# Side-chain changes in a nanobody against a Natrinema DUF7344 protein

The target is a DUF7344 domain-containing protein from Natrinema.

Target sequence: MTDSTAKQRASIPSDSVLSAVASEHRRAVLRSLDRSDENAIAVSALTELVAKALRNGAVPDDERRRIRTALHHIHLPKLEDFGLLSYDIETGQVRAATGGLDADLRALIMPHDIRE

Starting nanobody, numbered sequentially: EVQLVESGGGLVQAGGSLRLSCVASGINVEFSGLAWYRQPPGNERDWVATIGVLTIEYADSVKGRFTVSRDNAKNTLYLQMNSLEPEDTATYYCWDEARKIWGQGTLVTVSS

This is the structural model for those sequences.
């Protein structure tokens, strides 16, 4: 049986999904973890990757510190609450969730503006 | 530890309906790609439906009859099965695509 008027149901992004990807900081974190060959990355190294994603080039030390502070207090805890990573504050290690990102989520965090 | 536990299977008459549940622990279903598979007696597991973060896909054999959904508050995936046919008889499994983890399965028997 097929009914050509019956629509395939598409999932609409939840508020949590929209919140997770709303910040360029959080998108950059997720991209960095997805591209890493290692299970864990030090928050200092992650800060550098995020800073370069946000700025394209050299990043002043005070801006780097502001980004690390935002990751520590806001972005990493939020992504951890969603189950997308774990953040061990004592060791400073950030680990991607087992199995990596869902394909839909991976697509949401990639720059897609070219297709406009 | 990630676990998937299916329930809701049983015996149902052809043309009937049944809703299966897959309760997850150790993952957030809202951010996960999950799927339903089924294994008819004596046969291989066949894909039934997939729900990703944004997309839903169905096998041709179940389109229009089956609906997959989530209840994020209960961390649960559902499969609503309508207009059941004897060919839908199978053990139904929940599958986590990223982590390669199966549930234990729940048996659905559709009698003619």
């Amino acid at each position: 049986m097929t009914d050509s008027t019956a629509k395939q149901r598409a999932s609409i992004p939840s508020d949590s999904v929209l919140s997770a990807v709303a910040s360029e900081h959080r998108r950059a974190v997720l991209r960095s973890l997805d591209r890493s060959d290692e299970n864990a990355i030090a928050v200092s190294a992650l800060t550098e990757l995020v800073a370069k994603a946000l700025r394209n080039g050299a990043v002043p030390d005070d801006e780097r510190r502001r980004i690390r502070t935002a990751l520590h207090h806001i972005h990493l805890p939020k992504l951890e609450d969603f189950g997308l990573l774990s953040y061990d504050i004592e060791t400073g290690q950030v680990r991607a969730a087992t199995g990596g990102l869902d394909a839909d989520l991976r697509a949401l965090i990639m720059p897609h503006d070219i297709r406009e | 530890e990630v676990q998937l536990v299916e329930s809701g299977g049983g015996l149902v008459q052809a043309g009937g309906s049944l809703r299966l549940s897959c309760v997850a622990s150790g993952i957030n279903v809202e951010f996960s790609g999950l799927a339903w598979y089924r294994q008819p007696p004596g046969n291989e597991r066949d894909w039934v439906a997939t729900i990703g973060v944004l997309t839903i896909e169905y096998a041709d054999s179940v389109k229009g009859r089956f609906t997959v959904s989530r209840d994020n508050a209960k961390n649960t995936l559902y499969l609503q099965m309508n207009s059941l046919e004897p060919e839908d008889t199978a053990t139904y499994y929940c599958w986590d695509e990223a982590r390669k983890i199966w549930g234990q399965g729940t048996l659905v028997t559709v009698s003619s």

All structures and binding effects here come from computation, not measurement.

## Phe31Val/Thr55Asn/Ile56Leu

In the starting nanobody, our first reference, Phe31 rests against target Ser16, Val17, Ala20, Phe82 and Leu84. Thr55 hydrogen-bonds to target Asp104, and Ile56 meets target Ala10 and Ser11.

These changes severely compromise predicted affinity, leaving no reliable binding mode. Valine may underfill the ring's largely hydrophobic site.

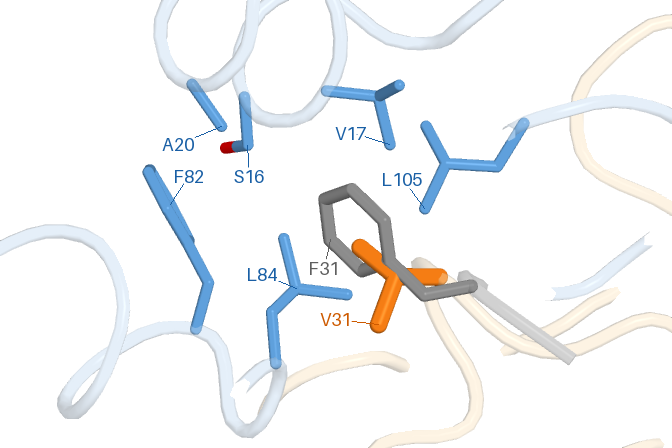
Phe31Val near target Val17, Phe82 and Leu84, with the old side chain gray, the new one orange and target residues blue. Here and below, any dashes link polar atoms that lie close in one sampled model; the discussion ignores those that don't recur across predictions.

## Gly33His/Val53Lys/Tyr58Asp

The binder's Gly33 backbone hydrogen-bonds to target Asp102. Val53 contacts target Val17 and Asp102, with a backbone bond to Asp104, while Tyr58 has no lasting partner.

Our model estimates greatly diminished binding and cannot place the candidate reliably. Histidine and lysine could complement the aspartates, but may not fit.

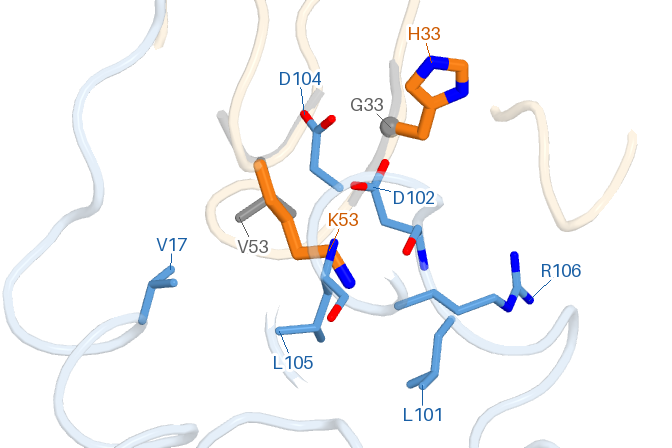
Val53Lys and Gly33His overlaid on the reference pose, near target Val17, Asp102 and Asp104.

## Ile56Thr/Tyr58Phe/Ala98Gly

Ile56 lies against target Ala10 and Ser11, Tyr58 is unengaged, and Ala98 grazes target Gly99 and Gly100.

This candidate is predicted to bind more tightly and becomes the reference. Thr56 pairs backbone to backbone with target Arg9, Thr55 reaches target Ala10, and Arg99 adds a hydrogen bond to target Thr98. Phe58 and Gly98 contribute little directly, so a better-seated CDR2 loop may be responsible.

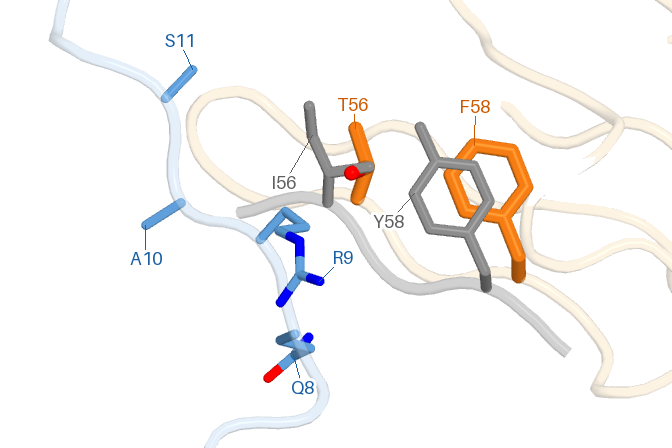
Ile56Thr and Tyr58Phe with target Gln8 through Ser11.

## Asn28Thr/Val53Ile/Thr55Arg

Asn28 leans on target Phe82 and hydrogen-bonds to its backbone. Val53 contacts target Val17 and Asp102, and Thr55 bonds to target Asp104.

The bottom line is far poorer predicted binding, with no dependable pose. Arginine suits an aspartate's charge, but may be too long to replace threonine's close hydroxyl contact.

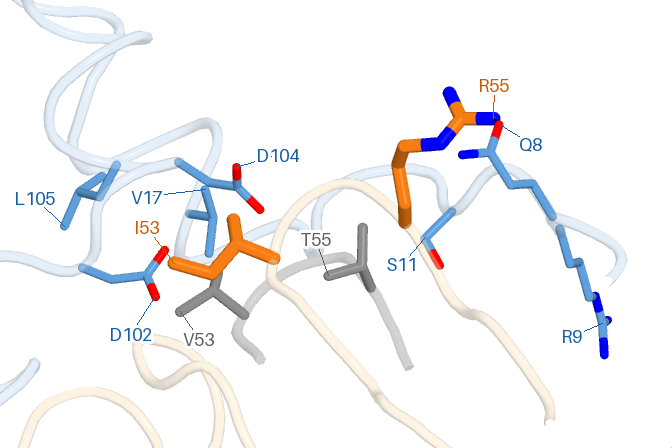
Val53Ile and Thr55Arg near target Val17, Asp102 and Asp104.

## Thr55Ser/Glu57Asp/Arg99Ser

Thr55 touches target Ala10 and Asp104, Glu57 meets target Gln8, and Arg99 hydrogen-bonds to target Thr98.

The changes compromise predicted affinity. Ser55 keeps the bonds to target Asp104 without the packing, Asp57 loses its partner, and Ser99 only brushes target Thr98. Shorter side chains probably cost reach.

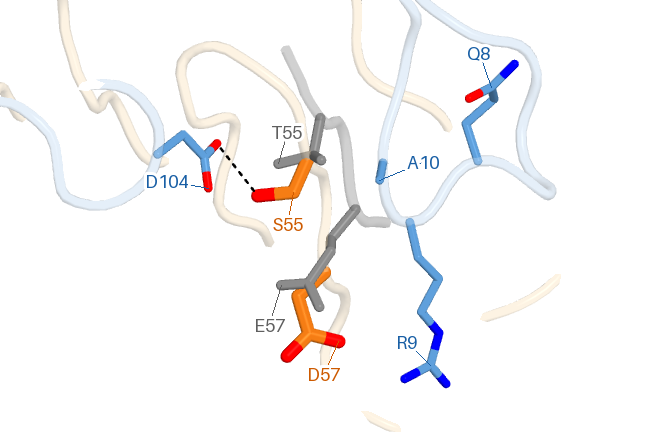
Thr55Ser and Glu57Asp near target Gln8, Ala10 and Asp104.

## Ser32Gly/Gly33Leu/Val53Leu

All three binder positions border target Asp102: Ser32 lightly, Gly33 and Val53 through backbone hydrogen bonds.

Our model estimates much weaker binding and finds no convincing complex. Two leucines may crowd the aspartate away from those backbone partners.

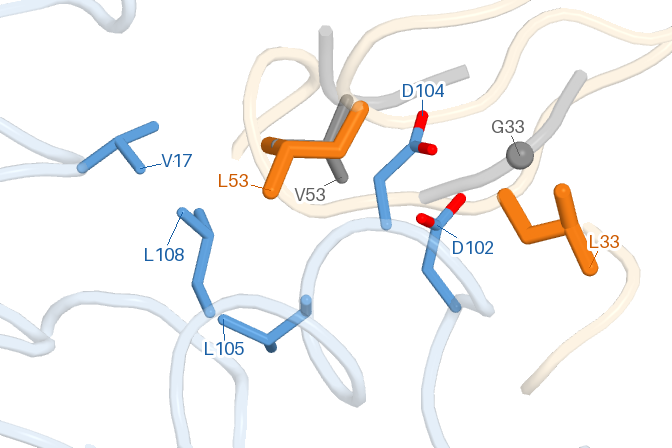
Val53Leu and Gly33Leu near target Val17 and Asp102.

## Thr55Ser/Thr56Ile/Phe58Tyr

Thr55 bonds to target Asp104, Thr56 pairs with target Arg9's backbone, and Phe58 makes no consistent contact.

This candidate is expected to bind about as tightly as the reference, which stays. Ser55 preserves the Asp104 bonds, suggesting that a small hydroxyl side chain suffices. Ile56 drops the Arg9 pairing and Leu54 loses a bond to target Ser11, so the contacts don't explain the tie.

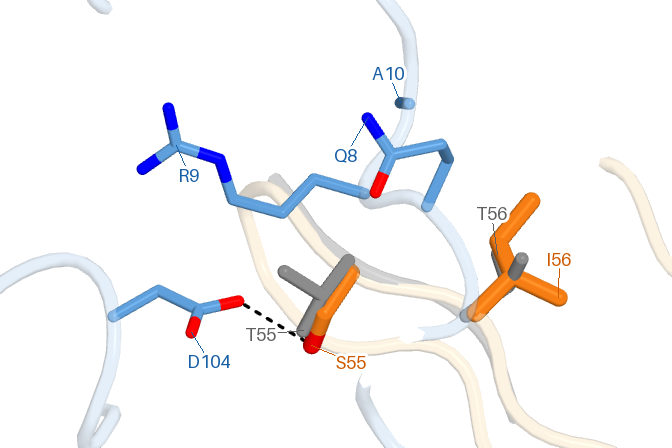
Thr55Ser and Thr56Ile near target Arg9, Ala10 and Asp104.

## Gly52His/Glu57Thr/Arg99His

Gly52 skims target Asp102 and Asp104, Glu57 touches target Gln8, and Arg99 bonds to target Thr98.

The upshot is improved predicted binding, and this becomes the reference. His52 settles against both aspartates, Thr57 covers target Lys7 and Gln8, and His99 contacts target Thr98 and Gly99, bonding to both backbones. Thr55 also reaches target Gln8 and Arg9. The broader fit seems to outweigh Val53's lost bond to target Asp104, though no single change can be credited.

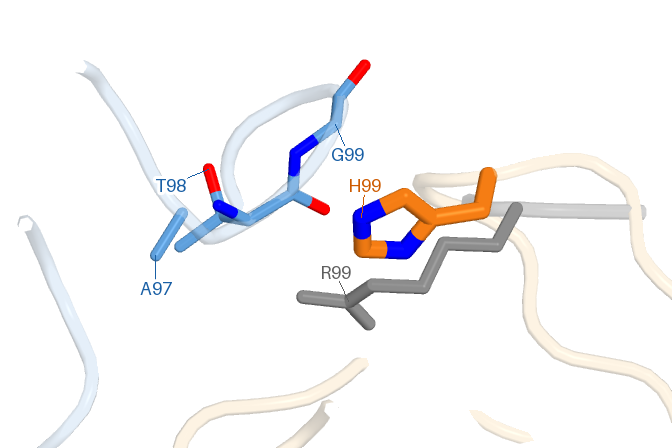
Arg99His beside target Ala97, Thr98 and Gly99.

## Phe31Met/Thr56Ile/Gly98Tyr

Phe31 fills the patch around target Ala20 and Phe82, Thr56 pairs with target Arg9, and Gly98 grazes target Thr98 through Gly100.

These changes sharply reduce predicted affinity. Ile56 keeps the pairing and Tyr98 adds bonds to target Asp102 and Ala103, but Met31 misses target Ala20 and His52 leaves target Asp104. Flexible methionine may replace the flat ring poorly, and tyrosine may disturb its neighbors.

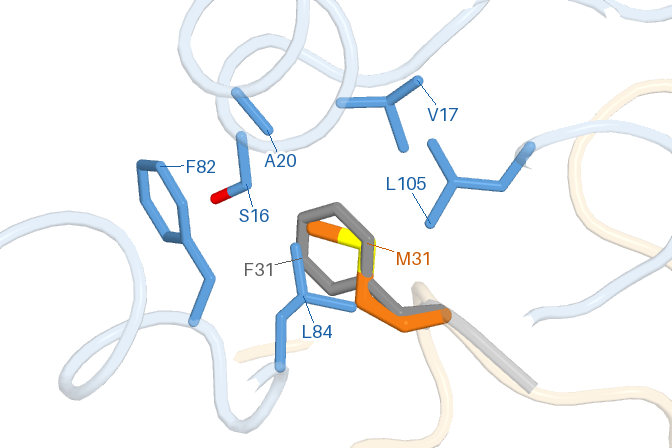
Phe31Met near target Val17, Ala20, Phe82 and Leu84.

## Val53Leu/Leu54Tyr/Thr57Ser

Val53 meets target Val17 and Asp102, and Thr57 meets target Lys7 and Gln8. Leu54 nestles against target Pro13, Asp104 and Leu108, its backbone bonding to Ser11 and Asp104.

Our model estimates heavily diminished binding, without a trustworthy pose. Enlarging two adjacent side chains could push the loop's backbone out of bonding range.

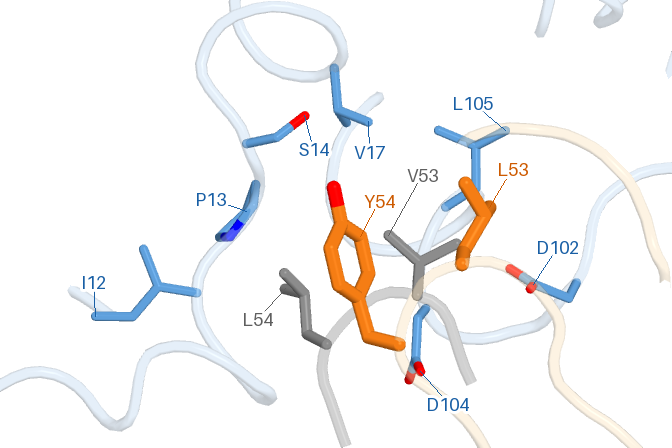
Leu54Tyr and Val53Leu near target Pro13, Val17 and Asp104.

## Glu30Ser/Phe31Tyr/Gly33Asn

Glu30 hydrogen-bonds to target Ser14, Phe31 occupies the patch around target Phe82, and Gly33 bonds to target Asp102.

The candidate is predicted to bind far less tightly, and its placement is uncertain. Tyrosine may bury an unpartnered hydroxyl, while asparagine adds bulk at a close backbone contact.

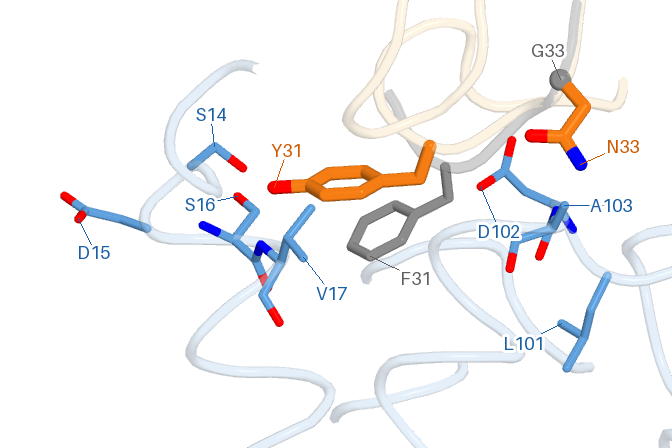
Phe31Tyr and Gly33Asn overlaid on the reference pose, near target Ser16, Val17 and Asp102.

## Gly26Thr/Asn28Trp/Leu54Phe

Gly26 brushes target Ala97, Asn28 bonds to target Phe82's backbone, and Leu54 contacts target Pro13 and Leu108.

The net result is much poorer predicted binding, with no credible pose. Phenylalanine is hydrophobic like leucine but may be the wrong shape, and tryptophan is unlikely to reproduce asparagine's bond.

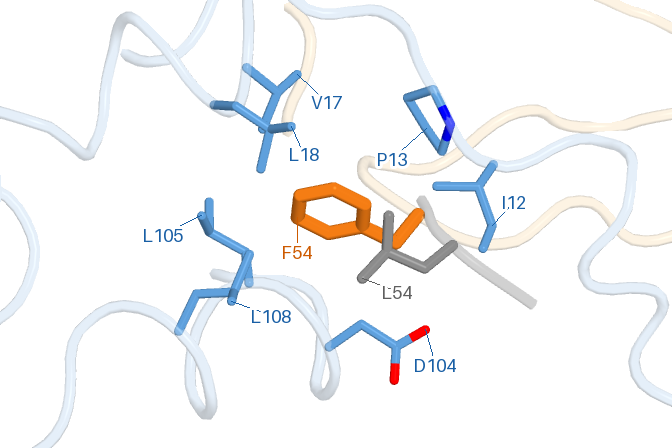
Leu54Phe near target Pro13, Asp104 and Leu108.

## Asn28Gln/Gly33Lys/Leu54Arg

Asn28 engages target Phe82, Gly33 bonds to target Asp102, and Leu54 rests on target Pro13, Asp104 and Leu108.

The changes badly compromise predicted affinity, leaving the complex unresolved. Positive charges near aspartates look attractive, but these sites seem to depend more on backbone approach and nonpolar fit.

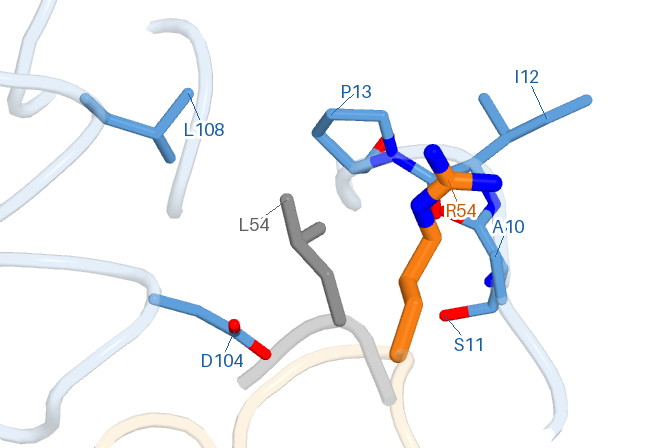
Leu54Arg overlaid on the reference pose, near target Pro13, Asp104 and Leu108.

## Asn28Tyr/Phe31Tyr/Val53Asn

Asn28 and Phe31 both touch target Phe82, while Phe31 and Val53 share target Val17.

Our model estimates a steep loss of binding and settles on no reliable arrangement. Asparagine is close to valine in size, so polarity beside target Val17 may matter, as may the two tyrosines.

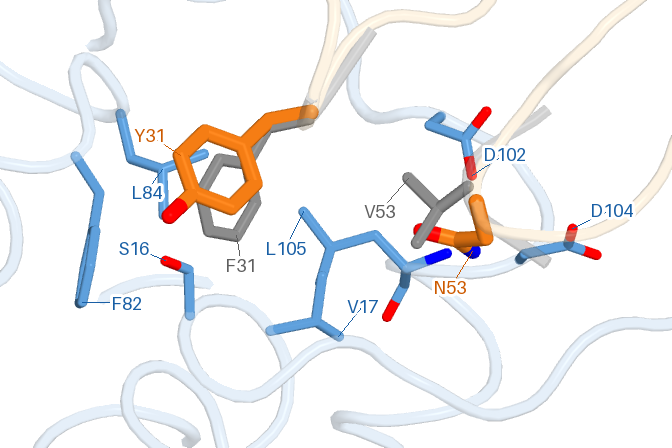
Phe31Tyr and Val53Asn overlaid on the reference pose, near target Val17, Phe82 and Asp102.

## Phe31Tyr/Thr56His/Gly98Pro

Phe31 covers target Val17, Ala20 and Leu84, Thr56 pairs with target Arg9, and Gly98 skims target Gly99.

This candidate is expected to bind much less tightly and has no well-defined pose. Tyr31 recurs in such losses, though never alone, and proline could also distort CDR3.

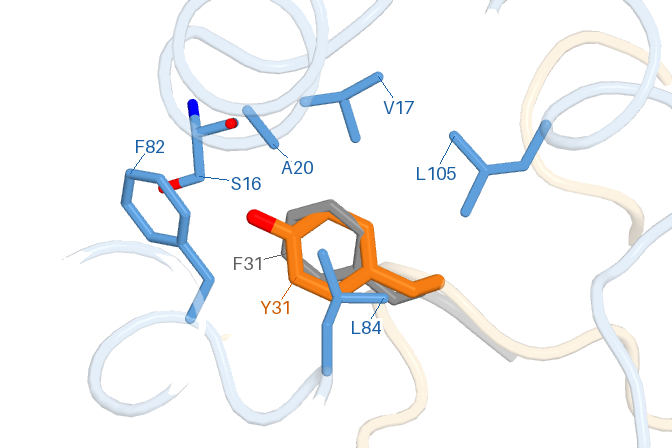
Phe31Tyr near target Ala20, Phe82 and Leu84.

## Gly33Ser/Phe58Arg/Gly98Tyr

Gly33 bonds to target Asp102, while Phe58 and Gly98 lightly touch target Lys7 and Gly99, respectively.

The bottom line is poorer predicted binding. Ser33 still bonds to target Asp102, Tyr98 bonds to target Leu101's backbone, and Arg58 finds no partner. His52 gains a bond to target Asp102 but leaves Asp104, and His99 loses packing against target Gly99. The added bulk may unsettle both histidines.

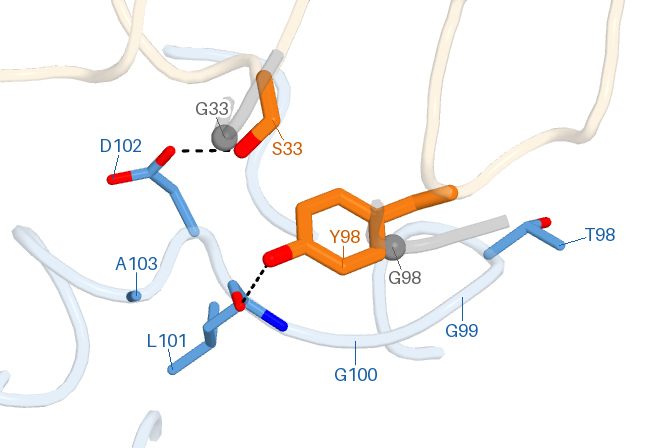
Gly98Tyr and Gly33Ser near target Gly99, Leu101 and Asp102.

## Leu54Val/Gly98Lys/His99Ser

Leu54 reaches target Pro13 and Leu108, Gly98 grazes target Gly99, and His99 bonds to the backbones of target Thr98 and Gly99.

These changes greatly reduce predicted affinity. Val54 keeps its backbone bonds but falls short of target Leu108, and Ser99 disengages. Lys98 bonds to target Leu101 but sits near target Arg106, so charge repulsion may compound the lost packing.

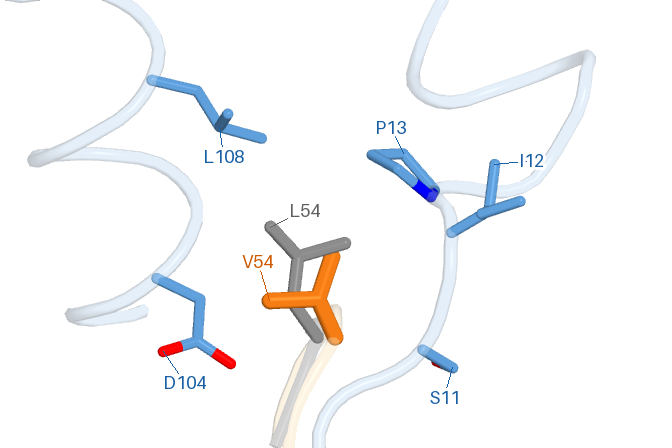
Leu54Val near target Pro13, Asp104 and Leu108.

## Val53His/Thr55Glu/Gly98Ile

Val53 contacts target Val17 and Asp102, Thr55 lines target Gln8 through Ala10 and bonds to Asp104, and Gly98 skims target Gly99.

Our model estimates far weaker binding, with no dependable complex. Glutamate probably repels target Asp104, and histidine may overfill valine's place.

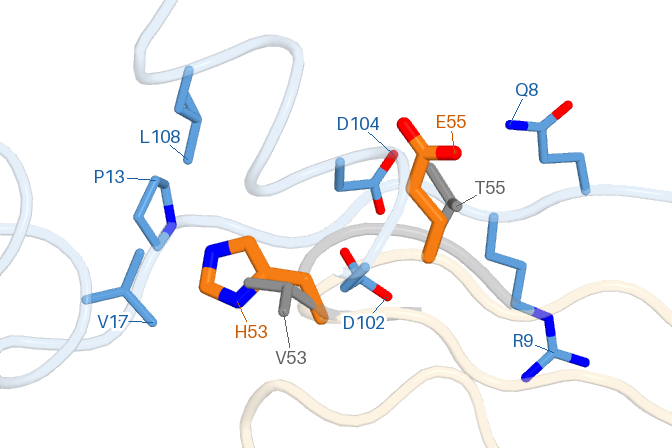
Val53His and Thr55Glu overlaid on the reference pose, near target Arg9, Val17 and Asp104.

## His52Ile/Val53Tyr/His99Tyr

His52 lies against target Asp102 and Asp104, Val53 against target Val17, and His99 against target Thr98 and Gly99.

The candidate is predicted to bind far less tightly and cannot be placed with confidence. Isoleucine offers the aspartates nothing polar, and tyrosine is probably too large at position 53.

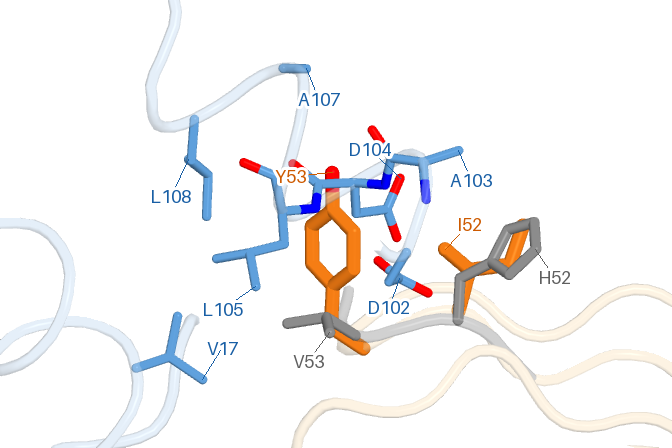
Val53Tyr and His52Ile overlaid on the reference pose, near target Val17, Asp102 and Asp104.

## What the target wants from a binder

The best design carries Gly52His/Ile56Thr/Glu57Thr/Tyr58Phe/Ala98Gly/Arg99His and is predicted to bind far better than the start.

Final sequence: EVQLVESGGGLVQAGGSLRLSCVASGINVEFSGLAWYRQPPGNERDWVATIHVLTTTFADSVKGRFTVSRDNAKNTLYLQMNSLEPEDTATYYCWDEGHKIWGQGTLVTVSS

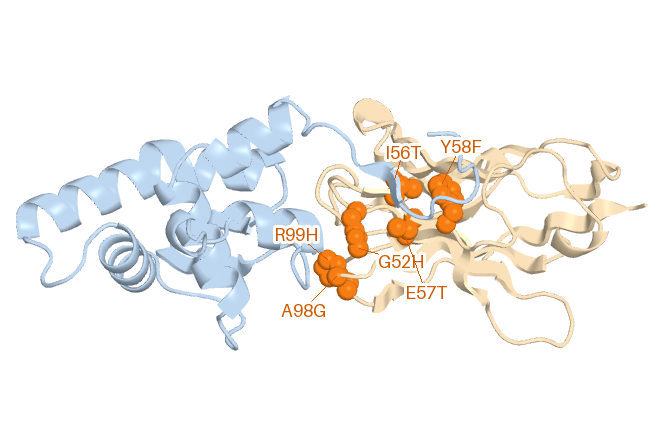
The final complex, with the target pale blue, the binder pale orange and changed side chains as orange spheres.

Because changes came in threes, individual preferences are inferences. In CDR1, the predictions favor Phe31 on the hydrophobic patch of target Val17, Ala20, Phe82 and Leu84, flanked by polar Asn28 and Glu30, with Gly33 leaving room for target Asp102.

In CDR2, they favor His52 beside the target's aspartates, compact nonpolar Val53 against target Val17, and Leu54 spanning target Pro13 and Leu108. Position 55 needs a small hydroxyl side chain for target Asp104. Thr56 and Thr57 follow target Lys7 through Arg9, while position 58 contributes little contact. In CDR3, small Gly98 and His99 suit the backbone around target Thr98 and Gly99.

The predictions argue against replacing Phe31, Val53 or Leu54, even conservatively, adding bulk at 33 or 98, or shortening 99 to serine. They also discourage long charged side chains at 33 and 53 through 55, where fit appears to matter more than opposite charge.